# Shaping a nanobody against a winged helix protein

The surface this nanobody covers is formed by a short strand and its flanking helices and loops, along with part of a second strand. It belongs to the target, a winged helix DNA-binding domain-containing protein from Actinomycetes.

Target sequence: MDDADINPIIHQLMNFRVCGLLRRVDQAQFSALRDTLQVSDATLSKHIKSLIRVGYVSASKVANKERADSRRIMWLTLTPAGRKAFDSHIRALRQIADQWS

Starting nanobody: DVQLVESGGGLVHPGGSLRLSCAASGRTFSTDAMGWFRQAPGKDREFVAAISGSGGSTYYADSVQGRFTISRDNDKNSVYLQMNSLKPEDTAVYYCAAPALVESDGRRSLEIYWGRGTQVTVSS

In silico complex, binder last:
């Protein structure tokens, strides 16, 4: 029996939550993702860097159109590869769960 | 749509206290998380505090840790910032913020939605 494609990167809970949220939108501000996940900047940044390194997440920095924030806004998207990897991982989890029911 | 309305700002002397309120209406992407940011004249907007939807997790900027307390009342759909031991450097416009799903031109974006702000002035 061919086990489904469990993705060890996405299987880490925080990476799974990040990919799951990004899968539901076209893009997300880093700060909005951080607040939704209820984690620190450092924690989220660590996981985002890991996901970027493997090609599942893409980040871009765009100047804030309003002068309220001089830092560029970091936008995050799930790449086509990240979408495919996440969906495959979800199928793998479902196959495992169905195996016992 | 989401609307965030801040209140409670004002003028106080150093060492004084103020309590800011933020009433939220409409639906955010996550109705649980909310936060406070501030912008002093000539400076960038900076993070102050955030609270989870359950109220079980709070986060503070180093500059306000121990002096400010964020809390929420889910029955009133409101978030509060108790500001104690205020210093002149706390002078700023304070903004309530929440993550929200914004749809424009067929594109769905998770963004921070901002209130209009309330002025806090700490002056001796």
């Amino acid at each position: 029996m061919d086990d489904a494609d469990i993705n060890p990167i996405i299987h880490q809970l925080m990476n799974f939550r990040v990919c799951g949220l990004l899968r539901r939108v076209d893009q997300a501000q880093f700060s909005a993702l951080r607040d939704t996940l209820q984690v620190s900047d450092a924690t989220l940044s660590k996981h985002i860097k890991s996901l970027i390194r493997v090609g599942y997440v893409s980040a871009s920095k765009v100047a804030n159109k309003e002068r309220a924030d001089s830092r560029r806004i970091m936008w995050l998207t799930l790449t086509p590869a990240g979408r495919k990897a996440f969906d495959s991982h979800i199928r793998a989890l479902r196959q495992i769960a169905d195996q016992w029911s | 749509d989401v609307q965030l309305v801040e209140s409670g700002g004002g003028l106080v002397h150093p060492g004084g206290s103020l309590r800011l309120s933020c009433a939220a209406s409409g639906r955010t992407f996550s109705t649980d998380a909310m936060g406070w940011f501030r912008q002093a004249p000539g400076k960038d907007r900076e993070f102050v505090a955030a609270i989870s939807g359950s109220g079980g997790s709070t986060y503070y900027a180093d500059s306000v840790q121990g002096r400010f307390t964020i809390s929420r009342d889910n029955d009133k759909n409101s978030v509060y910032l108790q500001m104690n031991s205020l210093k002149p450097e706390d002078t700023a416009v304070y903004y309530c913020a929440a993550p929200a799903l914004v749809e424009s031109d067929g594109r769905r974006s998770l963004e921070i939605y901002w209130g209009r702000g309330t002025q806090v002035t700490v002056s001796s």

All structures and outcomes here come from computation, and no affinity has been measured. Numbering is sequential along each chain, rather than by an antibody scheme. Every substitution is in the binder, and each trial is made from and compared with the best design so far.

## Trial 1

What does P99→L + R107→Y + R108→L + E111→I do? These CDR3 residues touch target A32 (P99), D26 and Q27 (R107), and Q29 and W75 (E111), while R108 hydrogen-bonds to R24, D26 and Q27.

Result: The set is predicted to destabilize the complex greatly and is dropped. No reliable pose emerges, so the cause is unclear.

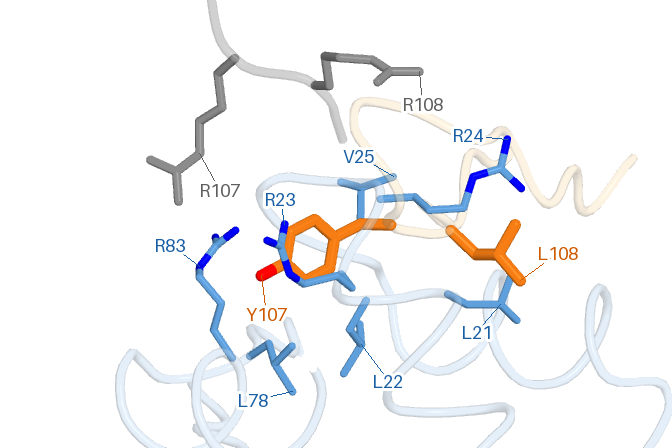
Binder R108→L and R107→Y near target R23, R24 and V25, with old side chains gray, new ones orange and target residues blue. The close-ups each come from a single predicted structure, whose polar contacts are dashed; a bond that most other predictions lack is treated as absent in the text.

## Trial 2

How does A33→P + R107→L + E111→T fare? A33, in CDR1, rests on target D35, while R107 and E111 lie along the target's short strand.

Result: Predicted stability is about unchanged, and the starting design stays. P33 meets target T36 and Q38, L107 keeps D26, and T111 hydrogen-bonds to Q29. Lost contacts, including binder I112's backbone bond to target Q29, may offset these.

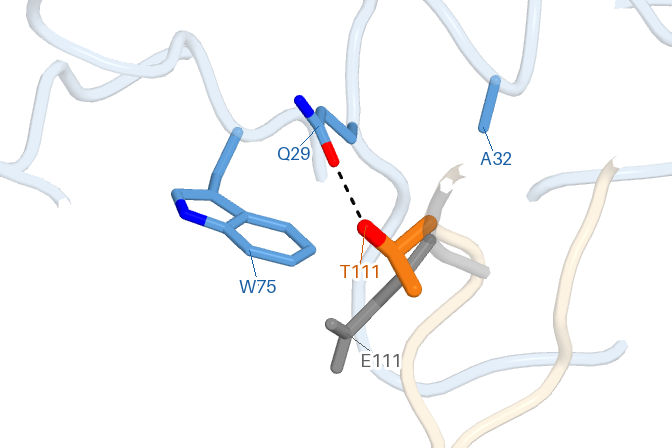
Binder E111→T beside target Q29, A32 and W75.

## Trial 3

What follows from R107→H + R108→S + E111→R + I112→Q? The first three line the strand, and I112 lies against target S31 and A32, its backbone bonded to Q29.

Result: This combination is predicted to destabilize the complex and is discarded. With its placement uncertain, no single substitution can be blamed.

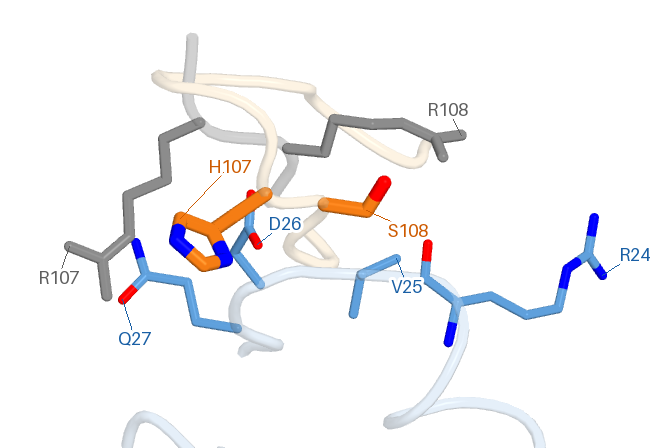
Binder R108→S and R107→H near target R24 through Q27.

## Trial 4

What about S30→T + S109→R + L110→Y + I112→V? S30 has no steady contact, S109 hydrogen-bonds to target Q27 and touches W75, and I112 covers S31 and A32. L110 pairs its backbone with target Q27 and Q29 and sits against A28 and A32.

Result: The variant is predicted to destabilize the complex and is set aside. Its pose is unresolved, though tyrosine may be too bulky for the leucine's place.

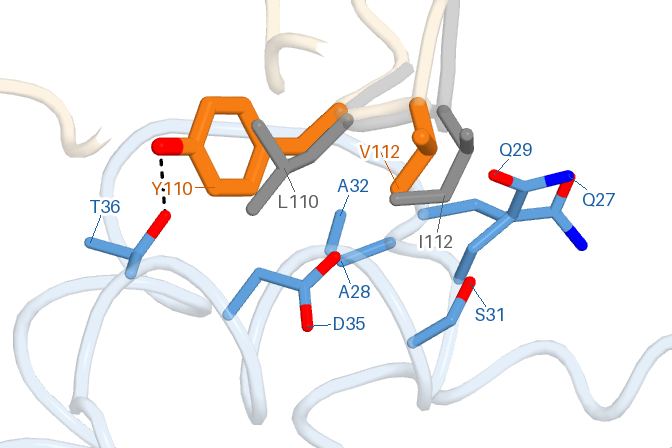
Binder L110→Y and I112→V near target A28, Q29, S31 and A32.

## Trial 5

What happens with S52→L + R107→W + S109→G? S52, in CDR2, grazes target Q38, R107 touches D26 and Q27, and S109 meets Q27 and W75.

Result: The changes are predicted to destabilize the complex and are not kept. No dependable pose explains why, but glycine could loosen the paired backbone.

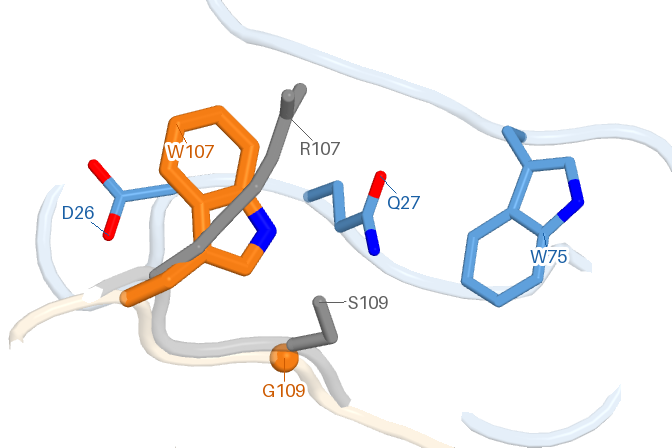
Binder R107→W and S109→G near target D26, Q27 and W75.

## Trial 6

How does F29→R + Y59→L + P99→I + R108→T compare? F29 rests on target L21 and T36, Y59 brushes S40, P99 touches A32, and R108 bonds to R24, D26 and Q27.

Result: Together they are predicted to destabilize the complex, so the starting design remains. The pose is too uncertain to suggest a reason.

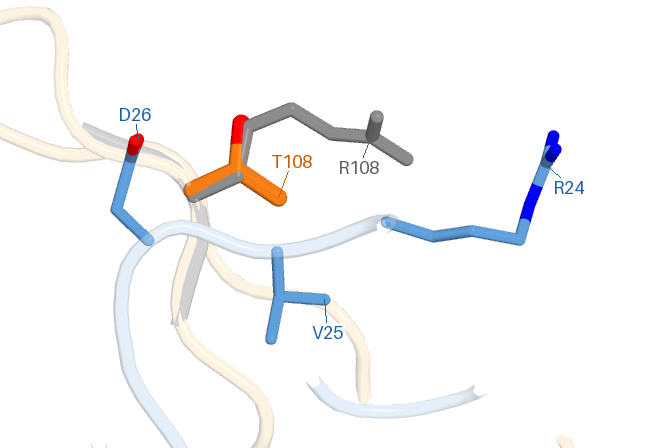
Binder R108→T near target R24, V25 and D26.

## Trial 7

What comes of D32→G + S52→R + Y59→R + P99→E? Binder D32 has no steady partner, S52 and Y59 skim target Q38 and S40 respectively, and P99 touches A32.

Result: This set, predicted to destabilize the complex, is dropped. The model settles on no pose, though glutamate at 99 might be repelled by target D35.

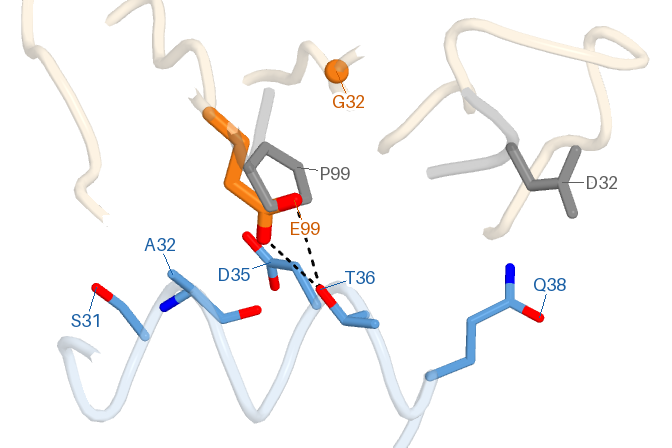
Binder P99→E and D32→G near target A32, D35 and T36.

## Trial 8

What does A33→T + S52→R do? A33 lies against target D35, and S52 only just reaches Q38.

Result: The pair is predicted to stabilize the complex and is carried forward. T33 keeps target D35, while R52 lightly touches Q38, V39 and S40. Arginine's reach may help, but these faint contacts explain little.

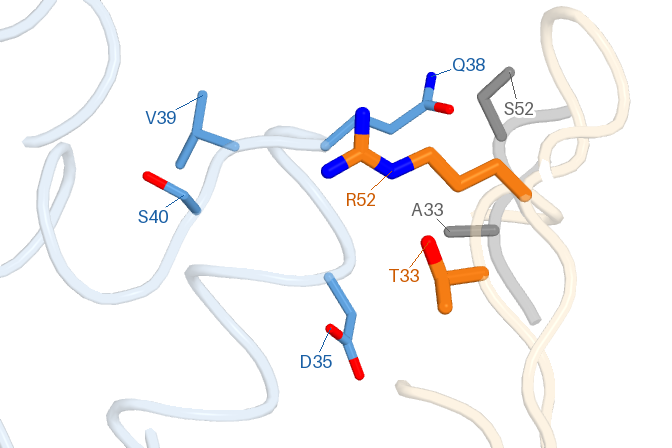
Binder A33→T and S52→R beside target D35, Q38, V39 and S40.

## Trial 9

How does F29→S + S104→V + R108→S + S109→Y fare? F29 now lacks steady contact, as does S104. R108 bonds to target R24, D26 and Q27, and S109 bonds to Q27 and touches W75.

Result: All four are kept, since the set is predicted to stabilize the complex. S29 and V104 make no steady contact. S108 preserves the backbone pairing and trades the bond to target R24 for another to D26. Y109 lies against target Q27 and W75, where its ring plausibly covers more surface than serine. Elsewhere, binder R52 gains a bond to target Q38's backbone, while binder R107 loses one to Q27.

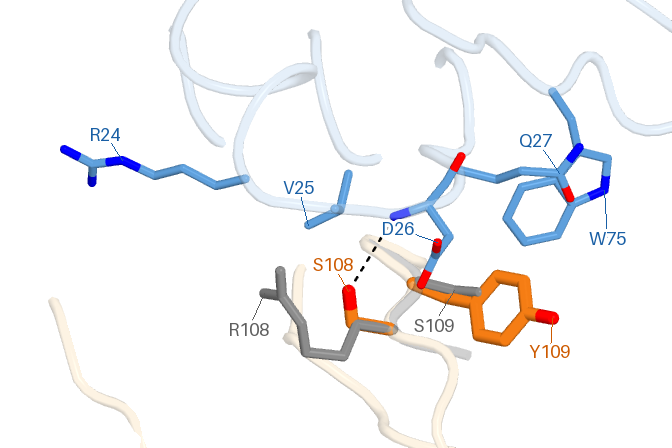
Binder R108→S and S109→Y beside target D26, Q27 and W75.

## Trial 10

What follows from T33→D + R52→S + S108→R + Y109→S? T33 and R52 bond to the backbone of target D35 and Q38 respectively, S108 pairs with D26 and Q27, and Y109 covers Q27 and W75.

Result: The variant is predicted to destabilize the complex sharply and is discarded. The pose shifts, D33 and S52 make only glancing contacts, and binder L110 leaves target L33. Three substitutions restore starting residues, probably undoing earlier gains, and D33 may also be repelled by target D35.

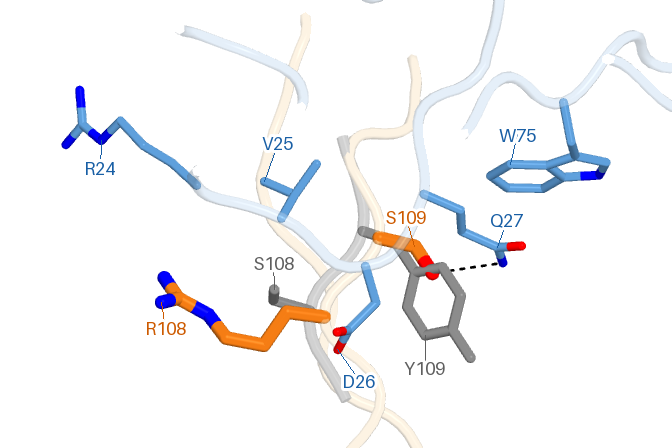
Binder S108→R and Y109→S beside target D26, Q27 and W75.

## Trial 11

What about P99→I + L101→M + I112→Y? P99 touches target A32 and D35, L101 grazes V25, and I112 covers S31 and A32.

Result: The trio is predicted to stabilize the complex and becomes the best design so far. I99 keeps the same partners, M101 lies against target R24 and V25, and Y112 adds a hydrogen bond to D35. Binder R52 and Y59 gain bonds to target T36 and Q38 respectively, while binder T31 and T33 lose theirs. The longer side chains probably cover the helices better, though no single one can take the credit.

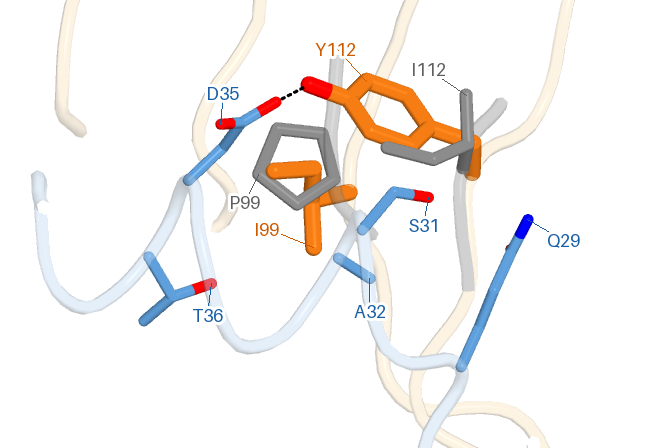
Binder I112→Y and P99→I beside target S31, A32 and D35.

## Trial 12

What happens with S57→T + Y113→F? Neither residue has a steady target contact.

Result: Predicted stability is essentially the same, and the pair is not kept. Both replacements are conservative and also lack steady contacts, which likely explains it.

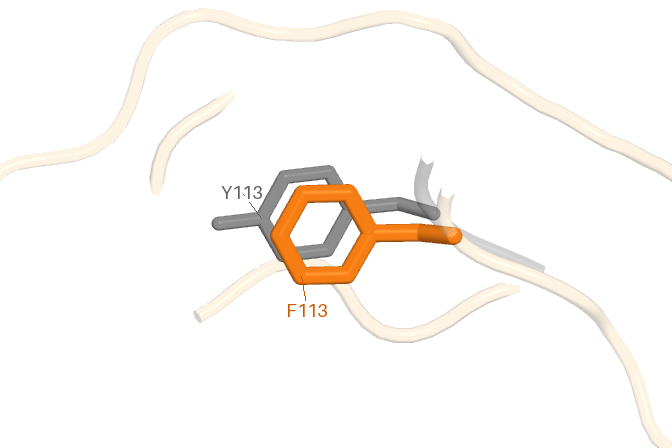
Binder Y113→F, with no target residue close enough to draw.

## Trial 13

How does D32→I + T33→S + S57→T + D105→G compare? None of these binder residues currently holds a steady contact.

Result: The set is predicted to stabilize the complex and is carried forward. Only I32 gains a partner, target T36, whose methyl group suits a nonpolar neighbor. Removing two aspartates might also ease repulsion from target D26 and D35.

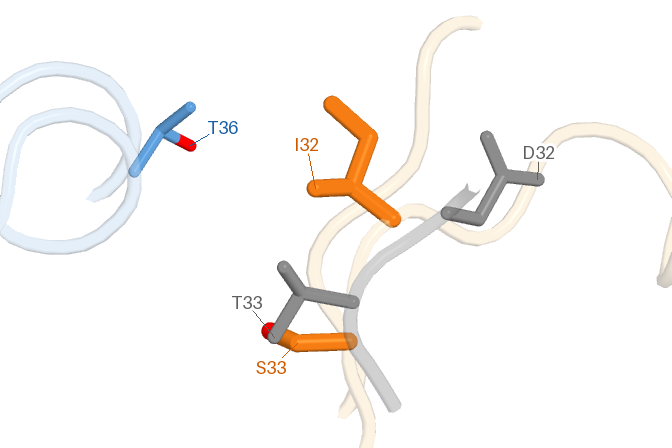
Binder D32→I and T33→S near target T36.

## Trial 14

What comes of I32→L + V104→Q + Y109→W + L110→N? I32 touches target T36, V104 has no steady partner, and Y109 covers Q27 and W75. L110 pairs with the strand and nestles among target V25, A28, A32 and L33.

Result: The combination is predicted to destabilize the complex severely and is dropped. The binder adopts a different pose, with no steady contact from any new residue. Polar asparagine is probably a poor match for the leucine's nonpolar patch.

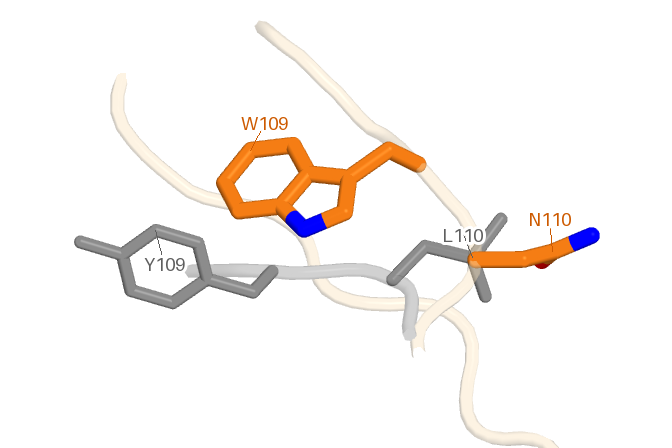
Binder L110→N and Y109→W, with no target residue drawn.

## Trial 15

What does V104→S + G105→S + E111→Y + Y112→I do? V104 and G105 have no steady contacts. E111 touches target Q29 and W75 and forms a salt bridge with R67, while Y112 bonds to Q29 and D35.

Result: These changes are predicted to destabilize the complex greatly and are set aside. No trustworthy pose remains. Losing the salt bridge and tyrosine's bond to target D35 together is a plausible cause.

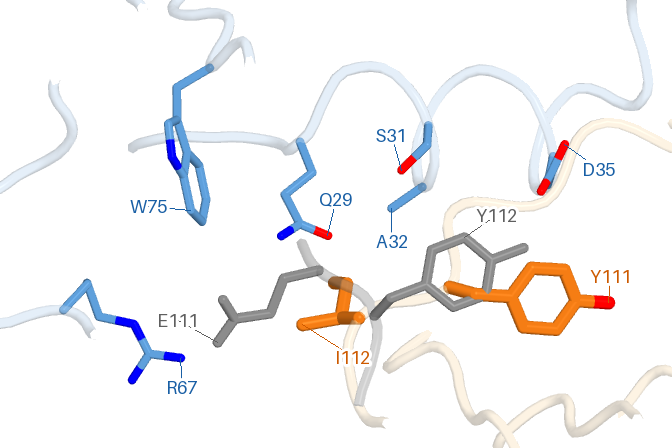
Binder Y112→I and E111→Y near target Q29, D35, R67 and W75.

## Trial 16

How does Y59→E + G105→S + Y109→L + L110→F fare? Y59 bonds to target Q38, G105 has no steady partner, Y109 covers Q27 and W75, and L110 fills the nonpolar patch.

Result: The variant is discarded, as it is predicted to destabilize the complex strongly. Its pose is uncertain, but phenylalanine may crowd the patch, and glutamate cannot cover target Q38 as a ring does.

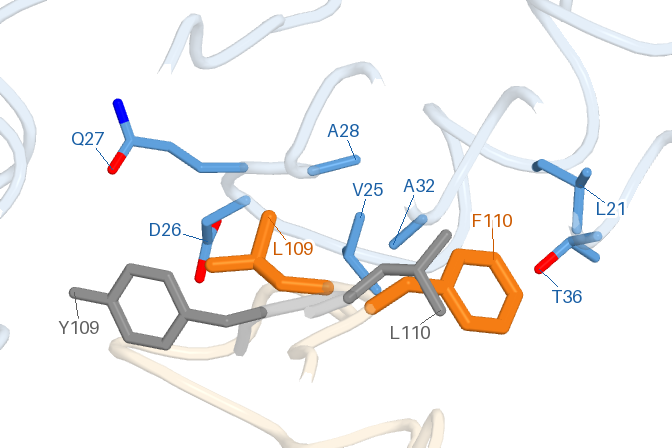
Binder L110→F and Y109→L near target V25, Q27, A28 and A32.

## What this target wants from a binder

The overall best design comes from trial 13 and incorporates trials 8, 9 and 11. Its modelled interface is confident, and it is predicted to form a far more stable complex than the starting nanobody.

Final nanobody: DVQLVESGGGLVHPGGSLRLSCAASGRTSSTISMGWFRQAPGKDREFVAAIRGSGGTTYYADSVQGRFTISRDNDKNSVYLQMNSLKPEDTAVYYCAAIAMVEVGGRSYLEYYWGRGTQVTVSS

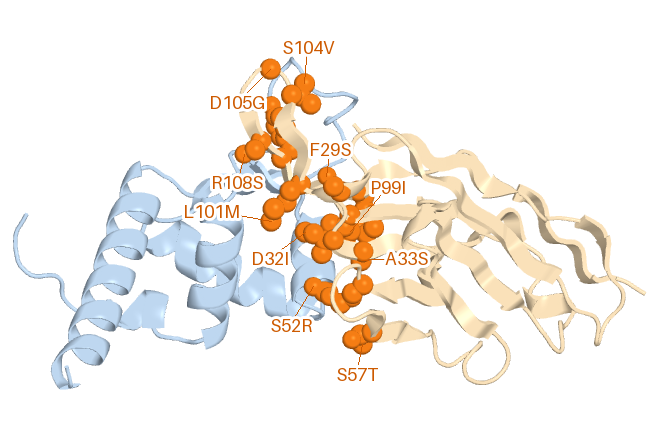
The final complex, with the target pale blue, the binder pale orange and side chains that differ from the start as orange spheres.

The predictions favor a CDR3 whose backbone pairs with target D26, Q27 and Q29. Along it, they favor a small polar serine at 108, tyrosine at 109 against target W75, and leucine at 110 on the nonpolar patch. Glutamate at 111 suits target R67, and tyrosine at 112 reaches target D35.

Around this core, they favor nonpolar I32, I99 and M101 against the target's helices, with R52 and Y59 hydrogen-bonding to target T36 and Q38. These preferences come from grouped substitutions, and context matters: R52, I99 and S108 each also appear in a variant predicted to be less stable.

The predictions argue against aromatic or polar replacements for L110, although position 109 changes alongside it every time. They also discourage new acidic side chains near target D35, and giving up E111 and Y112 together.